# A minibinder against a P-II family nitrogen regulator

The target is a P-II family nitrogen regulator from Leptolyngbyaceae.

Target sequence: MHAVNRMEIMSDAVELGKITAVLNQGDRVTYSILRNVSSHGVRGESVEDSFISSENIYIIAFCPPEQTKGLLEKIRPILNKFGGACFITDATEIKSMRCVGSLS

Starting binder sequence: DNDLEIEDASAHLARGIDDNGNERKAVLAIVFLSVNGEERALVFWAFLDPGETATFPVTLNGVTFTVEVSRDEEDDEASVTVTQ

A model of the two together, with the target as the first chain:
Amino acid sequence: MHAVNRMEIMSDAVELGKITAVLNQGDRVTYSILRNVSSHGVRGESVEDSFISSENIYIIAFCPPEQTKGLLEKIRPILNKFGGACFITDATEIKSMRCVGSLS
Amino acid sequence: DNDLEIEDASAHLARGIDDNGNERKAVLAIVFLSVNGEERALVFWAFLDPGETATFPVTLNGVTFTVEVSRDEEDDEASVTVTQ
Repeated sequence: MHAVNRMEIMSDAVELGKITAVLNQGDRVTYSILRNVSSHGVRGESVEDSFISSENIYIIAFCPPEQTKGLLEKIRPILNKFGGACFITDATEIKSMRCVGSLS
Repeated sequence: DNDLEIEDASAHLARGIDDNGNERKAVLAIVFLSVNGEERALVFWAFLDPGETATFPVTLNGVTFTVEVSRDEEDDEASVTVTQ
């Protein structure tokens, strides 16, 4: 079992290339990209109807915990331009032949 | 015809950095729905202290519903409720 951090990155789709360029600089960083996702959060303002036409992406990345701060420092300026967000969850990576190889 | 169906919702806690640079915990909720047969996901998040709740009134494709996210004080679990 290995400790990892799960990074959840929500951004305008136009920034995808910049975000993935940062993630690709990391060591043992993996990620998945989900499209057709709208995101909304409380930043001290009321929520209004604006979801249906948003071109957003939602990225789930896993990285060694020691890299999280460095990755976040590079990602945050990208997100601030269009109001994106990034969140971190502690997770455990489990590598077992039974869990990976036998479920087909 | 404004066909909207809420299919599933789930929530979890995560850490984030607020505008002051301070680490805080947030509830992230993902709501899966379909709009006229097309699958979509909505993500809601709020920085919450234990025992707090945030409410997101949403109007989508002419349909109004409410997403409520909570952080439970006792077990520190995140939850989401969608009501119409």

All structures and binding outcomes here are computed predictions, not measurements.

## The binder's first three strands

Trial 1 makes the binder changes D19E+L28V+L42Y+A46G, and predicted binding is stronger. The pose shifts. On strand 3, Y42 lies against target S38 and H40, whereas leucine met target F51. V28, on strand 2, keeps target F87 but gives up E8. Loop residue E19 reaches target G44, though near the like-charged D49, and G46, like alanine, only grazes target V42. The tyrosine's broad ring may help, but no change is isolated. This design becomes the incumbent.

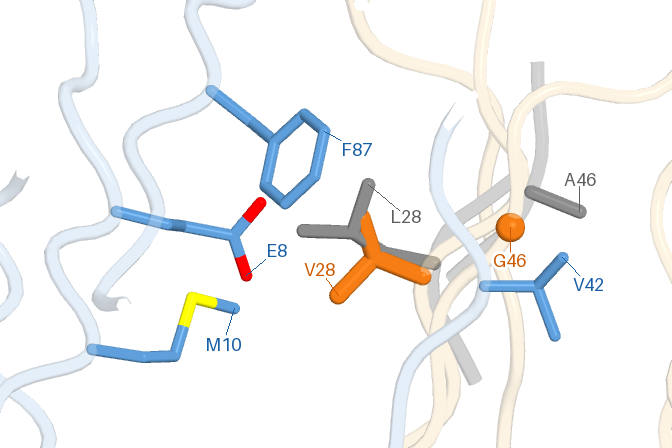
L28V and A46G near target E8, M10, V42 and F87, with old side chains gray, new ones orange and target residues blue. Here and below, any dashes link polar atoms that lie close in one sampled model; the text goes by what most predictions agree on, which may be fewer bonds.

Trial 2, E19K+V28I+Y42L+T64D, ranks worse than the incumbent. I28 adds target E8 and M10, but L42 lacks the ring's contact with target H40, and K19 finds no lasting partner. Position 64 stays off the interface. The extra packing evidently does not offset the losses.

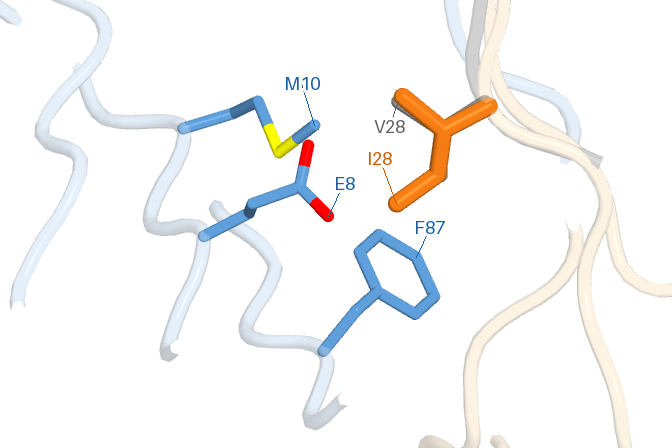
V28I with target E8, M10 and F87.

Trial 3 introduces A14L+G16L+R24Y and comes out far behind in the prediction. No reliable pose emerges. On strand 1, A14 had rested on target F87 and G16 had brushed C86 and F87, while R24 had no steady partner. Leucines may crowd this close approach.

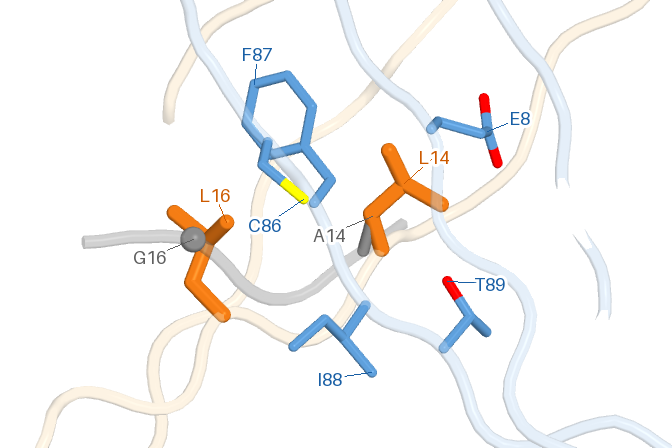
A14L and G16L with target E8, C86, F87, I88 and T89.

With R15Y+F44Y+F56M, trial 4 is predicted to weaken binding greatly. Y15 keeps the backbone hydrogen bond to target I88, but cannot replace arginine's salt bridge to target D90. Y44 moves from target H40 to V42. On strand 4, M56 touches only H40, where phenylalanine also covered target G41 and V42. Lost charge pairing and lost ring coverage could both matter.

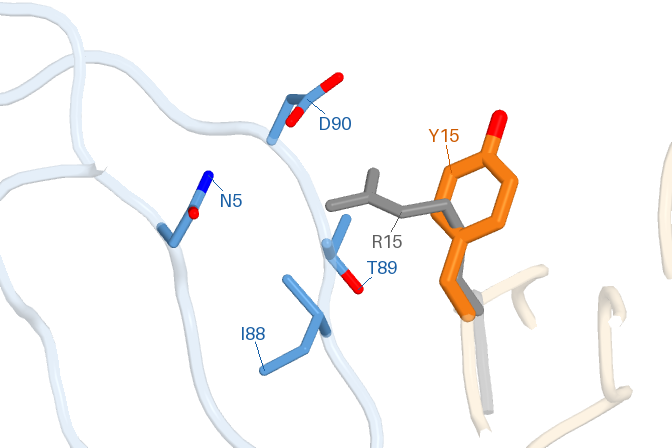
R15Y with target N5, I88, T89 and D90.

Trial 5 tests H12Y+W45P+F56E, and the modelled interface deteriorates sharply, leaving no dependable pose. Binder H12 had hydrogen-bonded to target R6 and E8, and F56 had covered target H40 to V42. W45 had paired its backbone with target H40 and V42 while packing on A85 and F87. Proline lacks an amide hydrogen, so it plausibly breaks this strand pairing.

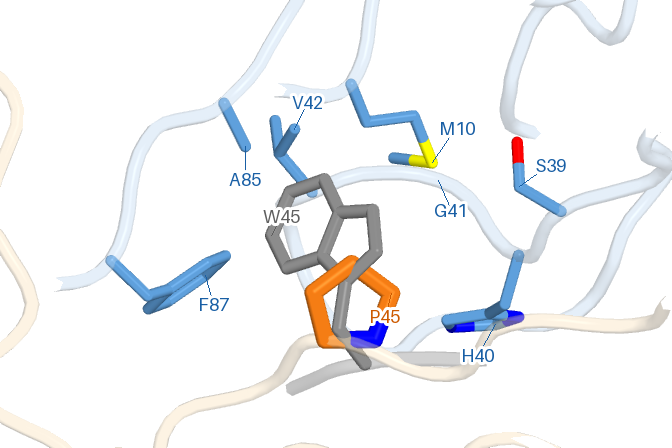
W45P with target M10, S39, H40, G41, V42, A85 and F87.

## Strand edges and the loop at position 19

Trial 6, L13S+I30L+R40K, comes out ahead in the prediction. On strand 3, K40 hydrogen-bonds to target N36, including its backbone, which arginine merely brushed. Position 30 still packs on target Y58, and position 13 still skims T89. Elsewhere, binder I17 gains a backbone bond to target C86 and packs on L72 and I88, while the H12 bond to target R6 and the A14 contact with target F87 lapse. Better pairing along both edges may explain the gain. All three changes enter the incumbent.

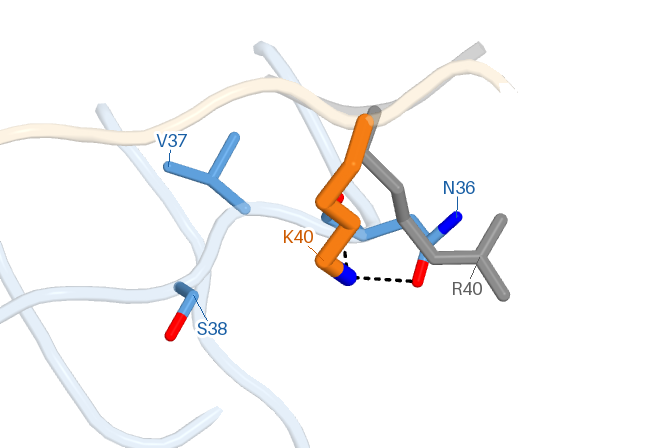
R40K with target N36, V37 and S38.

For A14Q+E19A+N20D+F47M in trial 7, predicted binding is much weaker. Q14 gains hydrogen bonds to target E8 and T89. However, A19 loses the backbone bonds that E19 now makes with R76 and N80 of the target helix, and D20 drifts from R76. M47 keeps its backbone pairing but loses the ring's packing on target R43 and F87. The new polar bonds seem poor compensation.

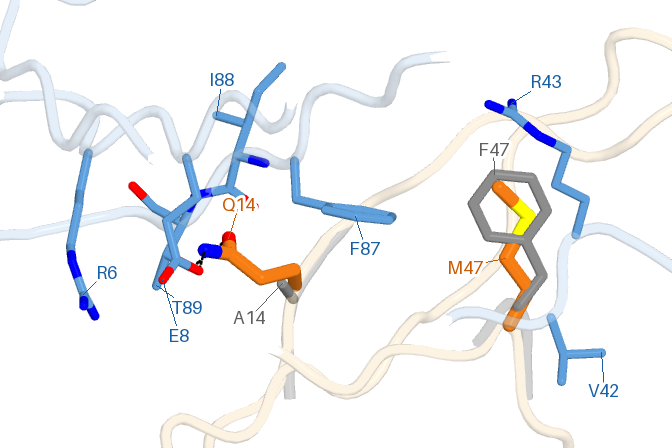
A14Q and F47M with target R6, E8, V42, R43, F87, I88 and T89.

Trial 8 applies E19K+V28I+Y42L to the incumbent and ranks worse. K19 leaves the target helix for G44, L42 loses target H40, and binder I17 loses its pairing with target C86. I28 adds target E8. Since T64D is absent, the setback in trial 2 probably did not depend on it.

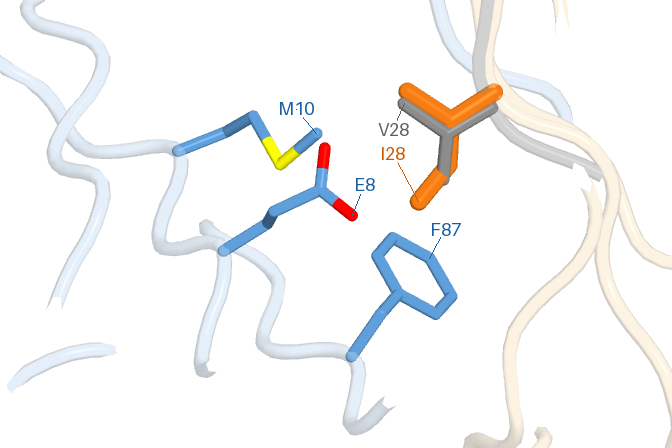
V28I beside target E8, M10 and F87.

In trial 9, V43I+F47I+E52D+F56I is predicted to weaken binding. I43 keeps most of valine's contacts, losing target S39, and position 52 has no partner either way. I47 scarcely reaches the target, and I56 retains only target V42. Branched aliphatic side chains appear to cover these surfaces less well than phenylalanine rings.

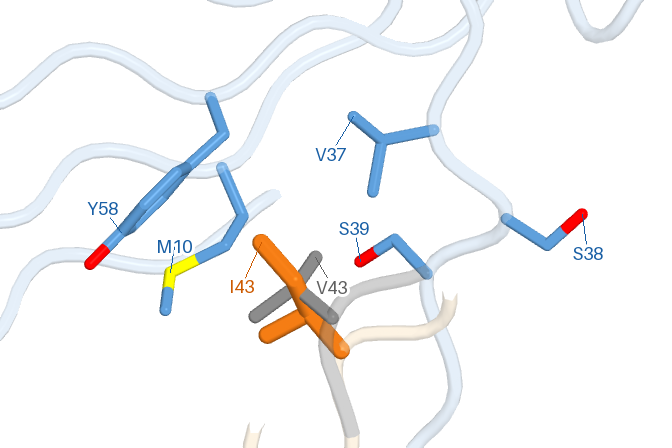
V43I with target M10, V37, S38, S39 and Y58.

Trial 10 combines R15Y+E19D+V28T+K40A and ranks far worse. Y15 offers target D90 a hydrogen bond in place of a salt bridge. D19 loses the target helix, and A40 no longer reaches target N36. T28 gains a hydrogen bond to target E8, but binder I17 comes away from target L72, C86 and I88, suggesting a loosened edge.

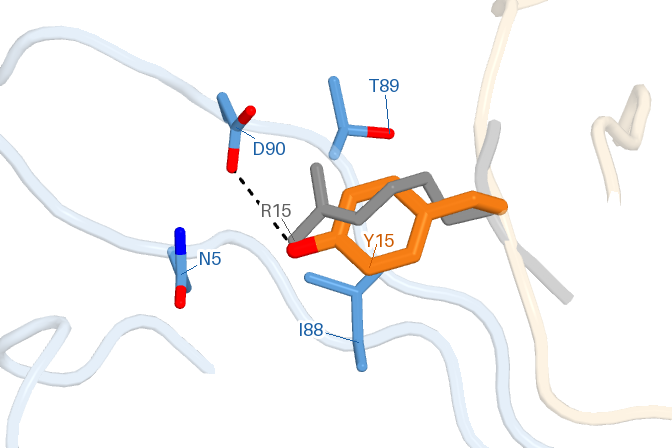
R15Y beside target N5, I88, T89 and D90.

## Around target H40 and F87

The modelled interface deteriorates markedly with R15H+Y42V+W45Y in trial 11. H15 holds target I88 but loses the D90 salt bridge, and V42 loses target H40. Y45 preserves the strand pairing and still packs on target A85 and F87, yet lacks tryptophan's hydrogen bond to target S39. Another aromatic ring may not be enough here, though its companions share the blame.

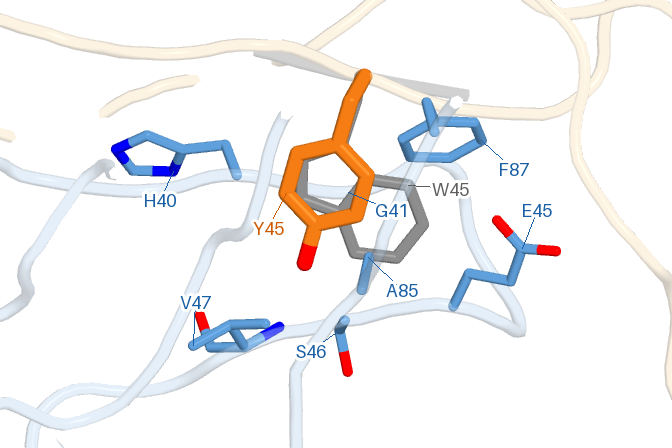
W45Y with target H40, G41, E45, S46, V47, A85 and F87.

Trial 12, A26Y+K40Q+F44T, falls far behind in the prediction. On strand 2, Y26 meets target F87 just as alanine did. Q40 loses the hydrogen bonds to target N36, and T44 trades packing on target H40 for a bond to its backbone. Binder I17 and E19 also lose their backbone bonds, perhaps because the bulky tyrosine displaces that region.

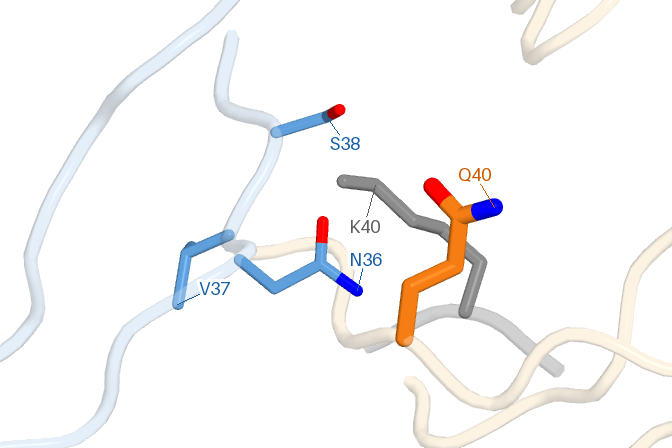
K40Q with target N36, V37 and S38.

Trial 13 brings D18H+E19M+Y42L, and predicted binding is far weaker. H18, which as aspartate brushed target R76, bonds to the backbone of target R43. M19 gives up the bonds to the target helix, and L42 loses target H40 and hardly meets S38. As in trial 8, the loop and the ring lose their contacts together, so their costs cannot be separated.

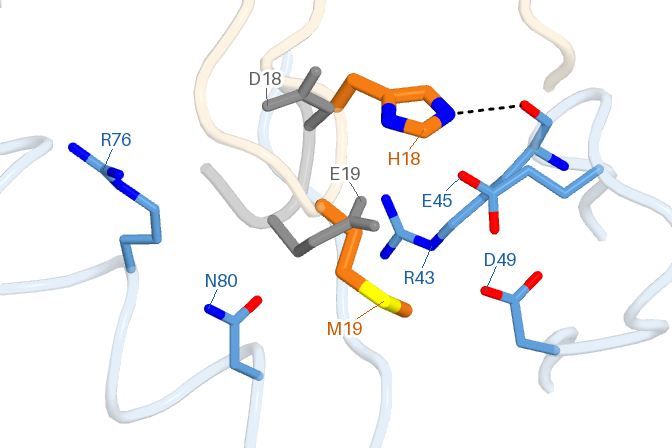
E19M and D18H with target R43, E45, D49, R76 and N80.

With A26G+V58I+R71K in trial 14, the modelled interface improves. I58, on strand 4, packs against target H40, which valine only grazed. G26 withdraws from target F87, while binder A14 settles onto it and W45 gains target M10. Position 71 makes no contact. Added reach at 58 and added room at 26 may both contribute. This design is the new incumbent.

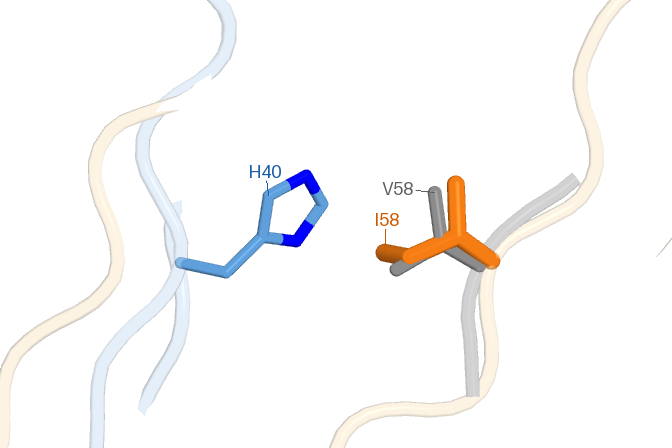
V58I with target H40.

## The margins and center of the paired sheet

Trial 15, A14L+D18E+A41L, ranks far worse. L14 still packs on target F87, E18 still skims target R76, and L41 keeps its backbone bond to target S38 while adding V37. These local contacts do not explain the result. Elsewhere, binder F32 leaves target L34 and F47 loses its pairing with target V42, so the added bulk may disturb the fit.

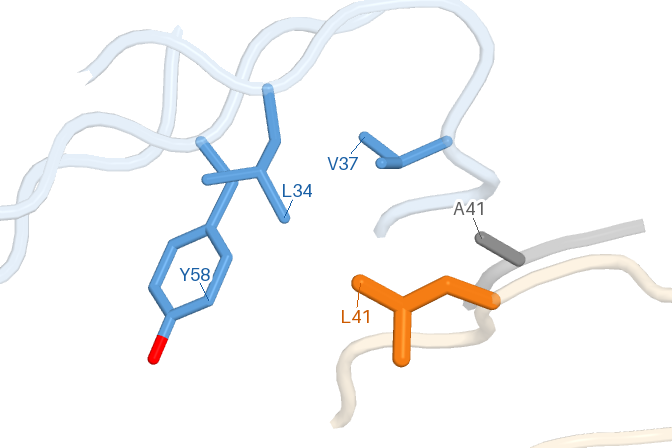
A41L with target L34, V37 and Y58.

E19D+K40R+F44Y, in trial 16, is predicted to weaken binding substantially. D19 forms a salt bridge with target R43 but abandons R76 and N80. R40 loses lysine's already faint contacts, and Y44 stays on target H40. Binder F47 loses target V42 and R43. Keeping a negative charge at 19 thus does not ensure that the loop stays in place.

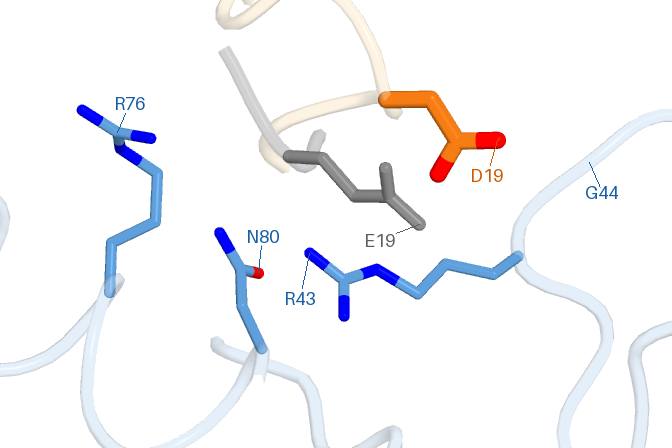
E19D with target R43, G44, R76 and N80.

Trial 17 makes E19K+V28L+F32R and comes out behind in the prediction. K19 keeps the backbone bonds to the target helix this time, though not the packing on N80, and L28 has the same partners as valine. On strand 2, R32 loses phenylalanine's contact with target L34, plausibly because a charged side chain suits that hydrophobic partner poorly.

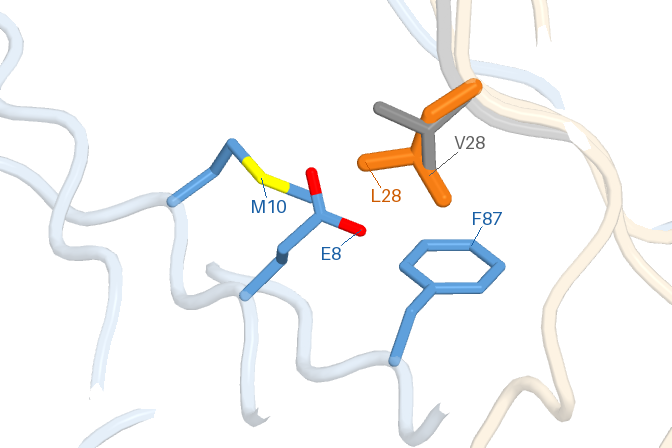
V28L with target E8, M10 and F87.

For trial 18, F44T+W45Q+F56R, predicted binding is much weaker. T44 and R56 form new hydrogen bonds to the target backbone, and Q45 keeps the strand pairing and the bond to target S39. But Q45 loses packing on target H40, G41, R43 and A85, T44 on H40, and R56 on G41 and V42. Polar bonds apparently cannot replace the surface these rings cover.

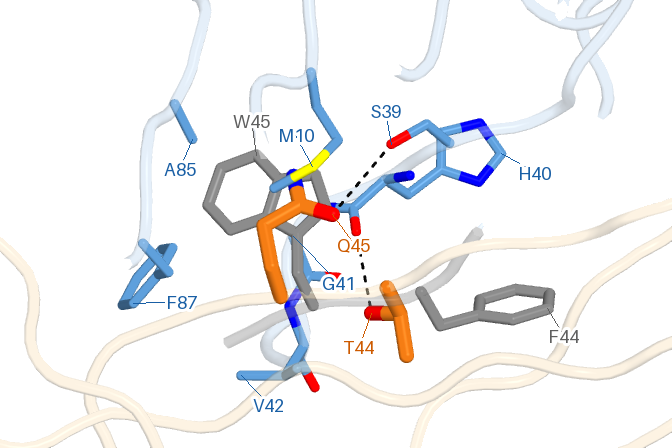
W45Q and F44T with target M10, S39, H40, G41, V42, A85 and F87.

## What the target asks of a binder

The best design comes from trial 14 and carries the changes of trials 1, 6 and 14. It ranks far better than the start, and its interface is confidently predicted.

Final binder sequence: DNDLEIEDASAHSARGIDENGNERKGVVALVFLSVNGEEKAYVFWGFLDPGETATFPITLNGVTFTVEVSKDEEDDEASVTVTQ

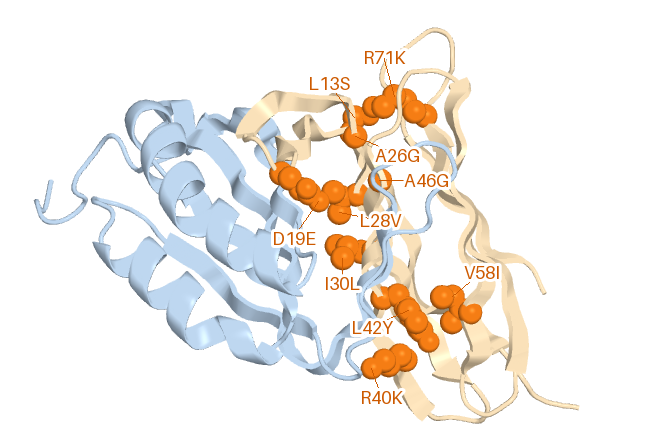
The whole final complex, with the target pale blue, the binder pale orange and side chains that differ from the start as orange spheres.

The predictions favor a binder that pairs with two target strands. Binder A41, V43, W45 and F47 bond to the backbone between target S38 and V42, while binder R15 and I17 pair with target I88 and C86. Because changes always come in groups, each side-chain preference is an inference.

Aromatic residues appear to carry much of the packing: binder W45 over target M10, A85 and F87, F47 on target R43 and F87, and F32 on target L34. Binder Y42, F44 and F56 gather around target H40, joined by the aliphatic I58. Binder V28, L30 and V43 supply compact hydrophobic contacts with target M10 and Y58.

At the edges, the predictions favor arginine at 15 opposite target D90, and glutamate at 19, with its backbone held against the target helix. Lysine at 40 accompanies a gain, although its bonds to target N36 do not persist. They disfavor bulk at binder positions 14, 16, 26 and 41, proline in the pairing strand, and trading aromatic packing for extra hydrogen bonds.